# An antibody Fv against a DUF6883 protein

The starting design is an antibody Fv set against a DUF6883 domain-containing protein from Cytophagales. Its CDR-H2 sits by a target helix and the C-terminal segment, while CDR-L3 lies across the target's strands.

Target: MTDGEQLSNCEKAHIADVKLYRYLLNHEHPEGKSKARFYERIGYTPDQAEQLRSDLIRLACSGSVRGVQANAQGRKYAVVGPINAPNGRTYHLLSVWAVEPPNDEPRLVTAYPS

Starting design: VH: QVQLQESGPGLVKPSETLSLTCTVSGGSISDGSHAWGWIRQPPGKGLEWIGSIYVGEFTKYNPSLKSRVTISVDTSKNQFSLKMNSMTAADTAVYYCARLDRVRNPSTKVYGPRVVAYWGQGTLVTVSS VL: QSALTQPPSVSGAPGQRVAISCTGSSADINTGNGIHWYQQLPRTAPKLLIYGNNKRASGVPDRFSGSQSGTSASLVITGLQPEDEADYFCQSFVLFKGRTVFGTGTKVTVL

Predicted complex (target, then binder):
């Protein structure tokens, strides 16, 4: 793995609605609720959900690959970089993107401050 | 220079809750550039990471302790805290608060993981009836 | 959560070279973030010694060096001094889990 490398095929990165609405912004999700609190605190209210989607998709290309993990389904990539949140501040996030052949488009798994 | 100082009880009864506070001086928690953590060391033994708190109050915990640990921040007092429920004799340890800094690769400007850059002096907590 | 494995102790005479290994699973070691080392002098808090495998923290003498190969990292002390008698801990950051993992610790004894 090369430090500072851009995520391959990042222009095709996408985020499932379930991931955005039922996990990242879901205050009742058993594993996502701490992320939902974080995103709300930095200005991603329910009306700002599509802004969060856009900011995380932009991060897929603008960030740097810091780790790669292979499994039976494909590969996961850790992409680290800044976002400019609605509260006007910059936050460095770790985002995890899965690439699972035959689909080569990165799909968001999670994102949080790191 | 930034300094970290733990405060709290040195003795806790079994089954009770430990509460510790770390007071930060020479730096600010609210600037958001650092992470803050708790690490413990049983007497004569190694170091165990308990958990860390990041900007926006995002927390990560050691999975073996997660069910009974809460870390919180009070920016108005420039403090962060540890609560640990259901204490047992196995929890007797020196507890350190810590500041975690992200290392930046100067050549690529890429930010790496955090290192424990600053440690408090440590406070011994004994769990005894 | 697993600890990284270190030998419990190593020893050397003043002026000699000692090496401390730090091993773990590939997931715990090969994170792309390097291995960090801490020195803990008797009855004191640990302090950062080496970060990112091989970079010395401020004020650390050049007789301390570090490296990583495969699933093993190493701290080397050359020209061993009496004041180097301490416990040494390696540490990784498990990137995909956001977890800090310490090694089991090594006591260095100066003979």
């Amino acid at each position: 793995m090369t430090d500072g490398e851009q995520l391959s095929n990042c222009e095709k990165a996408h985020i499932a609605d379930v991931k955005l609405y039922r996990y990242l912004l879901n205050h009742e999700h058993p594993e996502g609720k701490s992320k939902a609190r974080f995103y709300e605190r930095i200005g991603y209210t329910p009306d700002q959900a599509e802004q969060l989607r856009s900011d995380l998709i932009r991060l897929a290309c603008s960030g740097s690959v810091r780790g790669v993990q292979a499994n039976a389904q494909g590969r996961k990539y850790a992409v680290v970089g800044p976002i400019n949140a609605p509260n006007g501040r910059t936050y460095h996030l770790l985002s995890v993107w899965a690439v699972e052949p035959p689909n080569d488009e990165p799909r968001l798994v999670t994102a949080y401050p790191s | 220079q930034v300094q970290l100082q733990e405060s709290g009880p040195g003795l806790v009864k079994p089954s009770e809750t430990l509460s510790l506070t770390c007071t930060v001086s020479g730096g600010s928690i609210s600037d958001g550039s650092h992470a803050w953590g708790w690490i413990r060391q049983p007497p004569g033994k190694g170091l165990e990471w308990i958990g860390s708190i990041y900007v926006g109050e995002f927390t990560k915990y050691n999975p073996s302790l997660k069910s009974r640990v809460t870390i919180s921040v009070d920016t108005s007092k420039n403090q962060f805290s540890l609560k640990m429920n259901s204490m047992t004799a196995a929890d007797t340890a020196v507890y350190y608060c810590a500041r975690l800094d992200r290392v930046r690769n100067p050549s690529t400007k890429v930010y790496g993981p955090r290192v424990v850059a600053y440690w408090g002096q440590g406070t011994l907590v004994t769990v005894s009836s | 959560q697993s600890a990284l494995t270190q030998p419990p102790s190593v020893s050397g005479a003043p002026g000699q070279r000692v090496a401390i290994s730090c091993t773990g699973s590939s997931a715990d070691i090969n994170t792309g973030n390097g291995i960090h080392w801490y020195q803990q002098l008797p009855r004191t808090a640990p302090k950062l010694l080496i970060y990112g495998n091989n970079k010395r923290a401020s004020g650390v003498p050049d007789r301390f060096s570090g490296s990583q190969s495969g699933t093993s990292a190493s701290l080397v002390i050359t020209g061993l001094q009496p004041e180097d008698e301490a416990d040494y801990f390696c540490q990784s950051f498990v990137l995909f889990k956001g977890r800090t993992v310490f090694g089991t610790g090594t006591k260095v004894t100066v003979l």

All structures and binding outcomes here are computational predictions, and none has been measured. Numbering is sequential along each chain. Binder residues are marked VH or VL, and unmarked residues belong to the target. Each variant is made from the parent, the best design so far.

## The two aromatic patches and their surroundings

Problem: A variant combines VH F58S, VH P106D and VL F96R. VH F58 rests against S34, K35, F38, Y112 and P113, VL F96 covers G67–Q69, K76–A78 and V96, and VH P106 has no steady partner. What happens?

Solution: Predicted affinity is far lower, and the Fv cannot be placed reliably. Losing both aromatic rings is a likely cause.

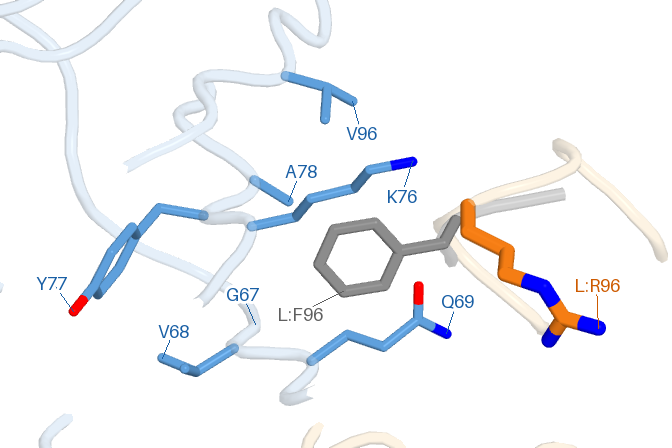
VL F96R overlaid on the parent's pose, with the old side chain gray, the new one orange and target residues including Q69, K76 and V96 blue. Each close-up shows one of several predicted models, with close polar atoms joined by dashes; the text counts only contacts that most of the models share.

Problem: VH K60, VH T108 and VH R114 only graze Y112, D3 and S114, respectively. How do VH K60D, VH T108N and VH R114K fare together?

Solution: The variant ranks far lower, with no dependable binding geometry. Such light contacts do not explain the drop, though the charge reversal may contribute.

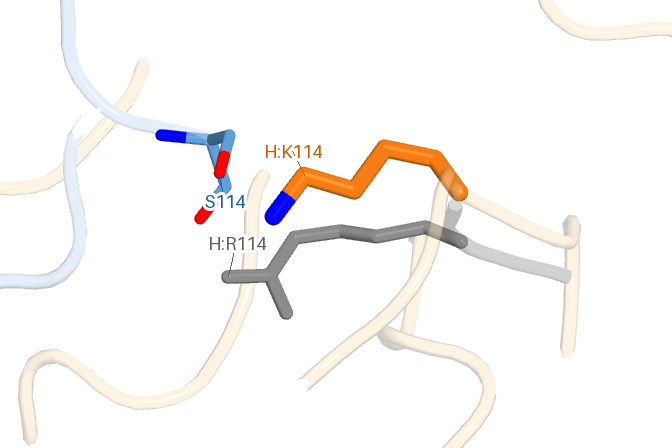
VH R114K beside target S114.

Problem: VH Y111 lies against H92, VL F96 covers its strand patch, and VH D31 and VH R114 brush R89 and S114. What follows from VH D31F, VH Y111W, VH R114G and VL F96L?

Solution: The set is expected to reduce affinity greatly. VL L96 retains only Q69, K76 and V96, VH W111 skims R66 and V80, and the other two make no lasting contact. Lost packing probably outweighs polar bonds gained elsewhere to S34 and E31.

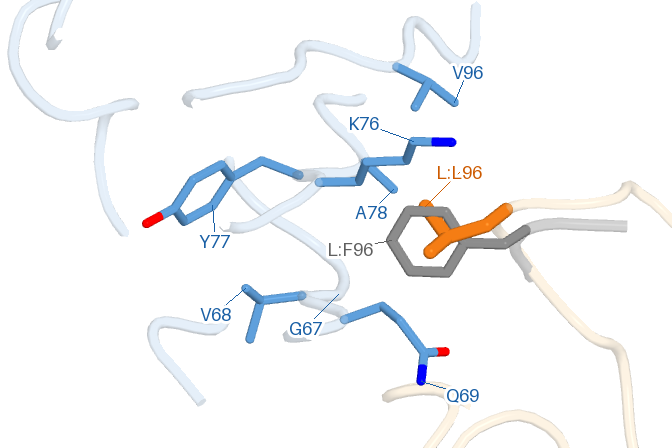
VL F96L with target G67–Q69, K76–A78 and V96.

## CDR-L3 on the strands

Problem: VL L95 sits against R66, A78 and L94. Does VL L95I matter?

Solution: Predicted affinity is higher, and this variant becomes the parent. Isoleucine keeps the same partners, so its branch nearer the backbone may simply fit this surface better.

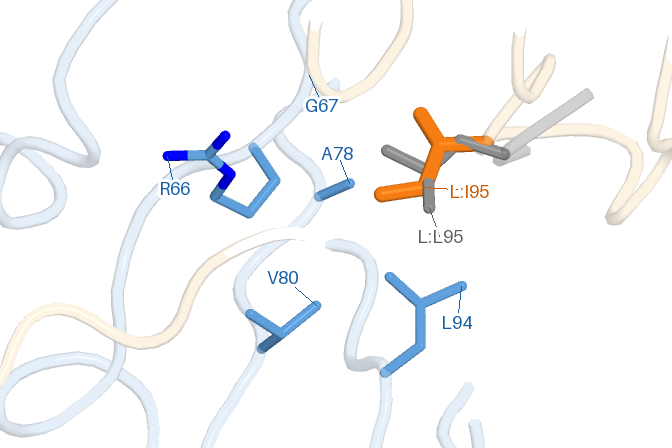
VL L95I among target R66, A78 and L94.

Problem: VH F58 now contacts S34, K35, Y112 and P113, VL F96 holds its patch, and VL T31 grazes R66 and G67. What do VH F58K, VL T31D and VL F96K do?

Solution: This variant ranks far lower, and its placement is uncertain. Flexible, charged lysines probably substitute poorly for broad rings.

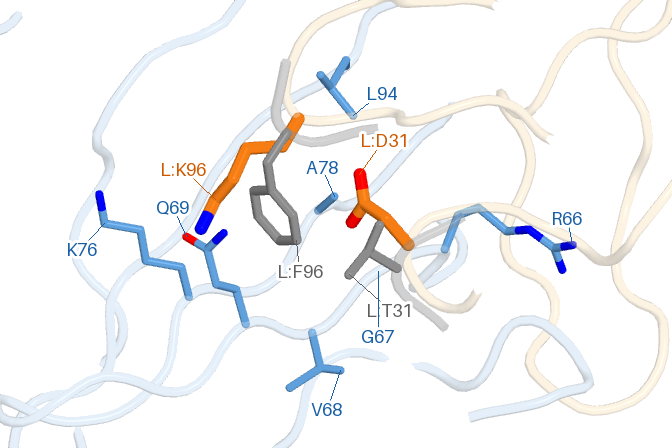
VL F96K and VL T31D overlaid on the parent's pose near target R66, Q69 and K76.

## Around target R66 and the C-terminus

Problem: VH Y111 contacts G81, P82 and H92 and makes a backbone hydrogen bond with S64, while VH G112 brushes R66. What if VH Y111F and VH G112D accompany VH F58L at the helix?

Solution: Predicted affinity falls sharply. VH D112 forms a salt bridge with R66, but VL I95 loses its packing there. VH F111 merely grazes R66, and VH L58 gives up K35. The charge pair apparently cannot repay these losses.

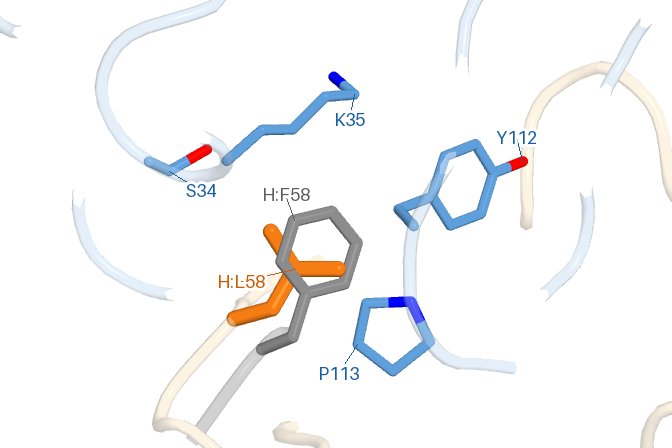
VH F58L with target S34, K35, Y112 and P113.

Problem: VH V110 rests on G4, VH P113 brushes R66, and VL G32 skims M1 and R66. How do VH V110I, VH P113A and VL G32L fare with VH F58L at the helix?

Solution: They rank far below the parent, yielding no trustworthy complex. The missing ring or altered loop shapes could be responsible.

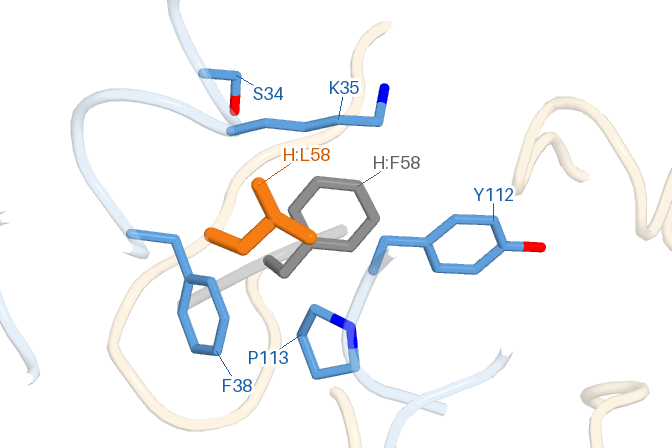
VH F58L near target K35, F38 and Y112.

Problem: VH Y54 meets P113 and S114, VL G32 skims M1 and R66, and VL I95 contacts R66, A78 and L94. What comes of VH Y54L, VL G32I and VL I95M?

Solution: A large loss of affinity is predicted. VH L54 keeps its partners and VL I32 gains packing and a backbone hydrogen bond with R66. However, VL M95 loses A78 and VH Y111 leaves G81 and P82, suggesting a poorer overall fit.

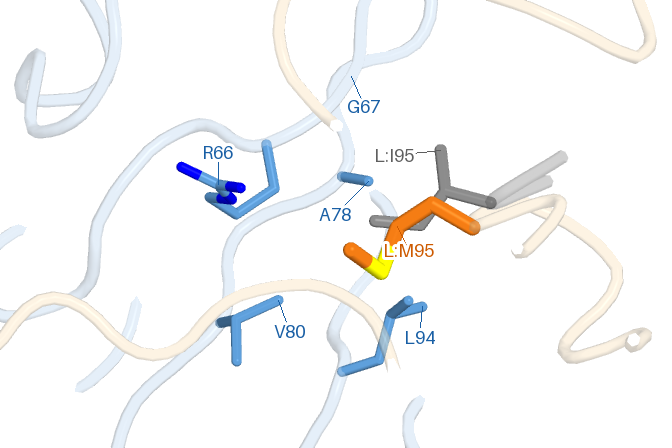
VL I95M beside target R66, A78 and L94.

Problem: What does VH V110Y do alone, replacing the valine that rests on G4?

Solution: Predicted affinity is about unchanged, so the parent stays. Tyrosine lies against R66 and hydrogen-bonds to it, perhaps just trading one contact for another.

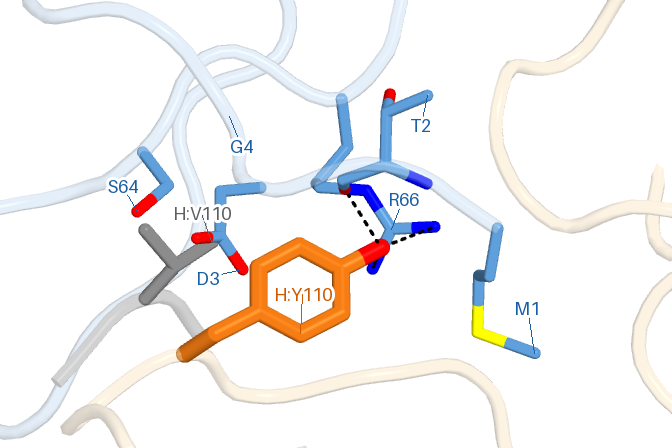
VH V110Y near target G4, S64 and R66.

Problem: VH R102 and VH R114 both hydrogen-bond to the backbone of S114, and VL F96 spans the strands. How do VH R102I, VH R114N and VL F96Y rank?

Solution: They rank far lower, with no reliable pose. The arginines may suit the target's negatively charged terminus, but their loss cannot be separated from the added hydroxyl.

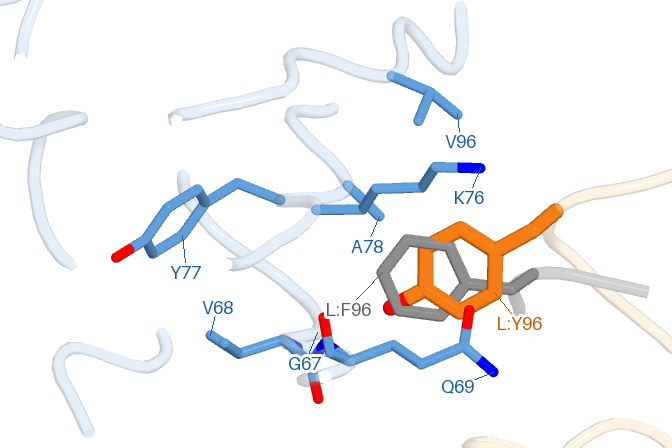
VL F96Y with target Q69, K76 and V96.

## CDR-H1, CDR-H2 and neighboring loops

Problem: VH G32 has no steady target contact. What does VH G32D change?

Solution: The variant ranks about level and is not kept. Aspartate packs against R89 and forms a salt bridge, whose benefit may be offset by the cost of shedding water.

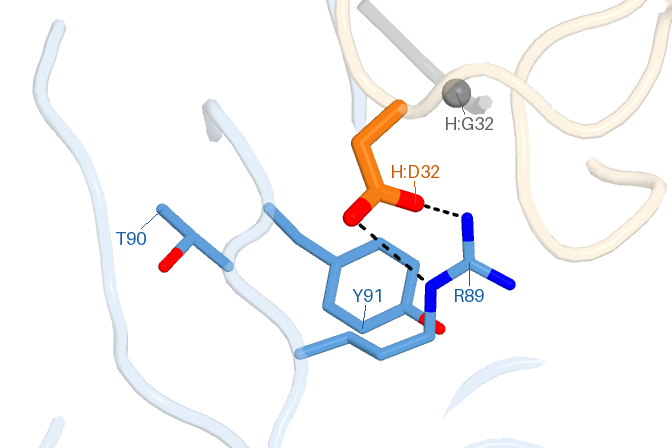
VH G32D beside target R89, T90 and Y91.

Problem: VH G32 and VH A35 lack steady partners, VH E57 pairs with R41, and VH F58 lies between helix and C-terminus. What about VH G32D, VH A35Y, VH E57T and VH F58Y together?

Solution: The combination is expected to enhance affinity and becomes the parent. In a shifted pose, VH D32 pairs with R89 and touches Y91, while VH Y35 packs against P113 and hydrogen-bonds to its backbone. VH T57 trades the salt bridge for packing on R37, F38 and R41, plus a backbone bond with R37, and VH Y58 adds F38. Broader coverage of the helix may help, though no single mutation can take credit.

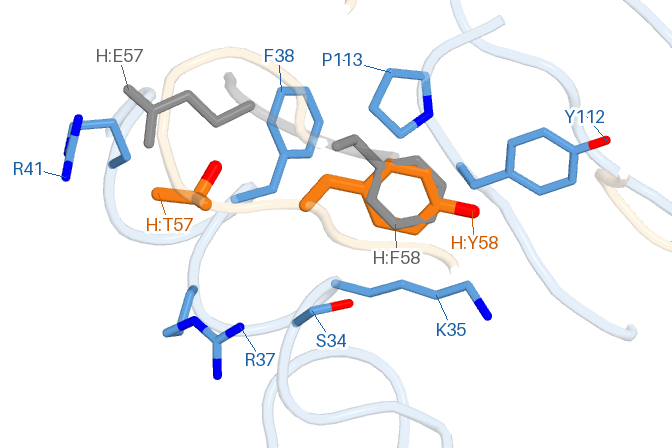
VH F58Y and VH E57T with target R37, F38, R41 and Y112.

Problem: VH Y54 now contacts F38, Y91 and P113, VH V55 touches F38 and makes a backbone bond with R41, and VL T31 grazes R66. How do VH Y54F, VH V55G and VL T31S fare?

Solution: The variant ranks higher, and all three mutations carry forward. VH F54 and VL S31 keep their predecessors' contacts, while VH G55 has no steady partner. Elsewhere, VH D31 gains a backbone bond with R89, VH R102 reaches H92 and VH P113 meets L94, so the benefit may come from the loops resettling.

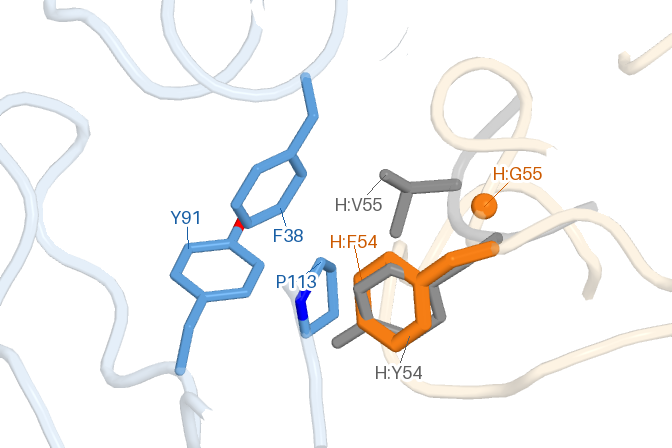
VH Y54F and VH V55G near target F38, Y91 and P113.

Problem: VH D31 bonds with R89, VH P113 touches L94 and S114, VL N33 hydrogen-bonds to R66, and VL F96 covers its patch. What results from VH D31W, VH P113H, VL N33W and VL F96T?

Solution: Predicted affinity is much lower. VH W31 meets R41, VH H113 hydrogen-bonds to S114 and VL W33 lies on R66, but VL T96 reaches only Q69. Uncovering the strand patch plausibly contributes.

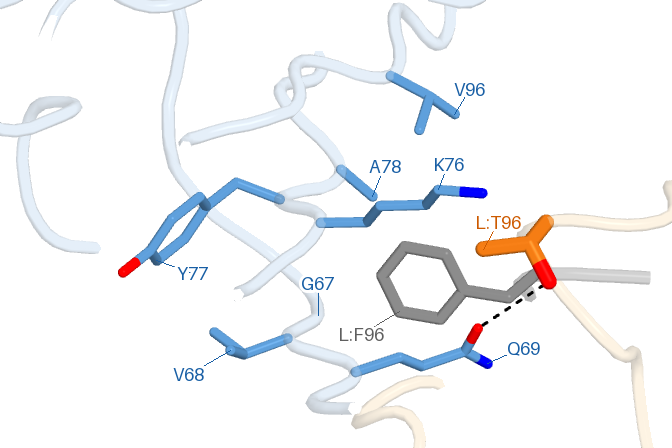
VL F96T with target Q69, K76 and V96.

## The whole interface

The best design ranks far above the start and has a confidently predicted interface. It carries VH G32D, VH A35Y, VH Y54F, VH V55G, VH E57T, VH F58Y, VL T31S and VL L95I.

Final design: VH: QVQLQESGPGLVKPSETLSLTCTVSGGSISDDSHYWGWIRQPPGKGLEWIGSIFGGTYTKYNPSLKSRVTISVDTSKNQFSLKMNSMTAADTAVYYCARLDRVRNPSTKVYGPRVVAYWGQGTLVTVSS VL: QSALTQPPSVSGAPGQRVAISCTGSSADINSGNGIHWYQQLPRTAPKLLIYGNNKRASGVPDRFSGSQSGTSASLVITGLQPEDEADYFCQSFVIFKGRTVFGTGTKVTVL

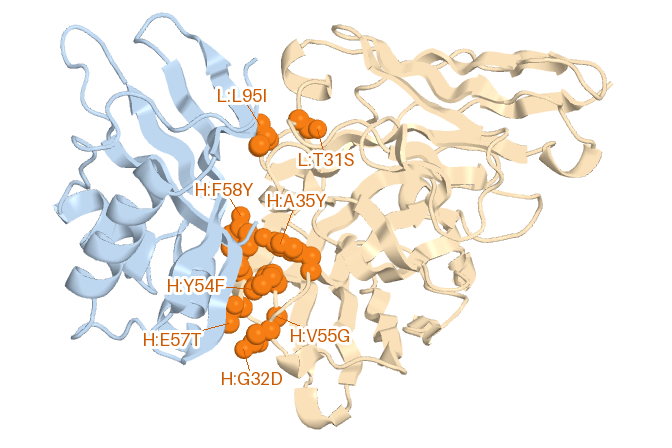
The final complex, with the target pale blue, the binder pale orange and mutated side chains as orange spheres.

On the strands, the predictions favor phenylalanine at VL 96 with isoleucine at VL 95. Around the helix and C-terminal segment, they favor aromatics at VH 35, 54 and 58, in combination with threonine at VH 57 and glycine at VH 55. Polar contacts complete the modelled interface, including VH D32 with R89, VH R102 with H92 and VL N33 with R66.

The predictions disfavor replacing VL F96, the ring at VH 58 or VH R114, although these were only ever changed alongside other mutations. An extra salt bridge or hydrogen bond does not by itself promise higher predicted affinity, so avoid giving up broad packing to gain one.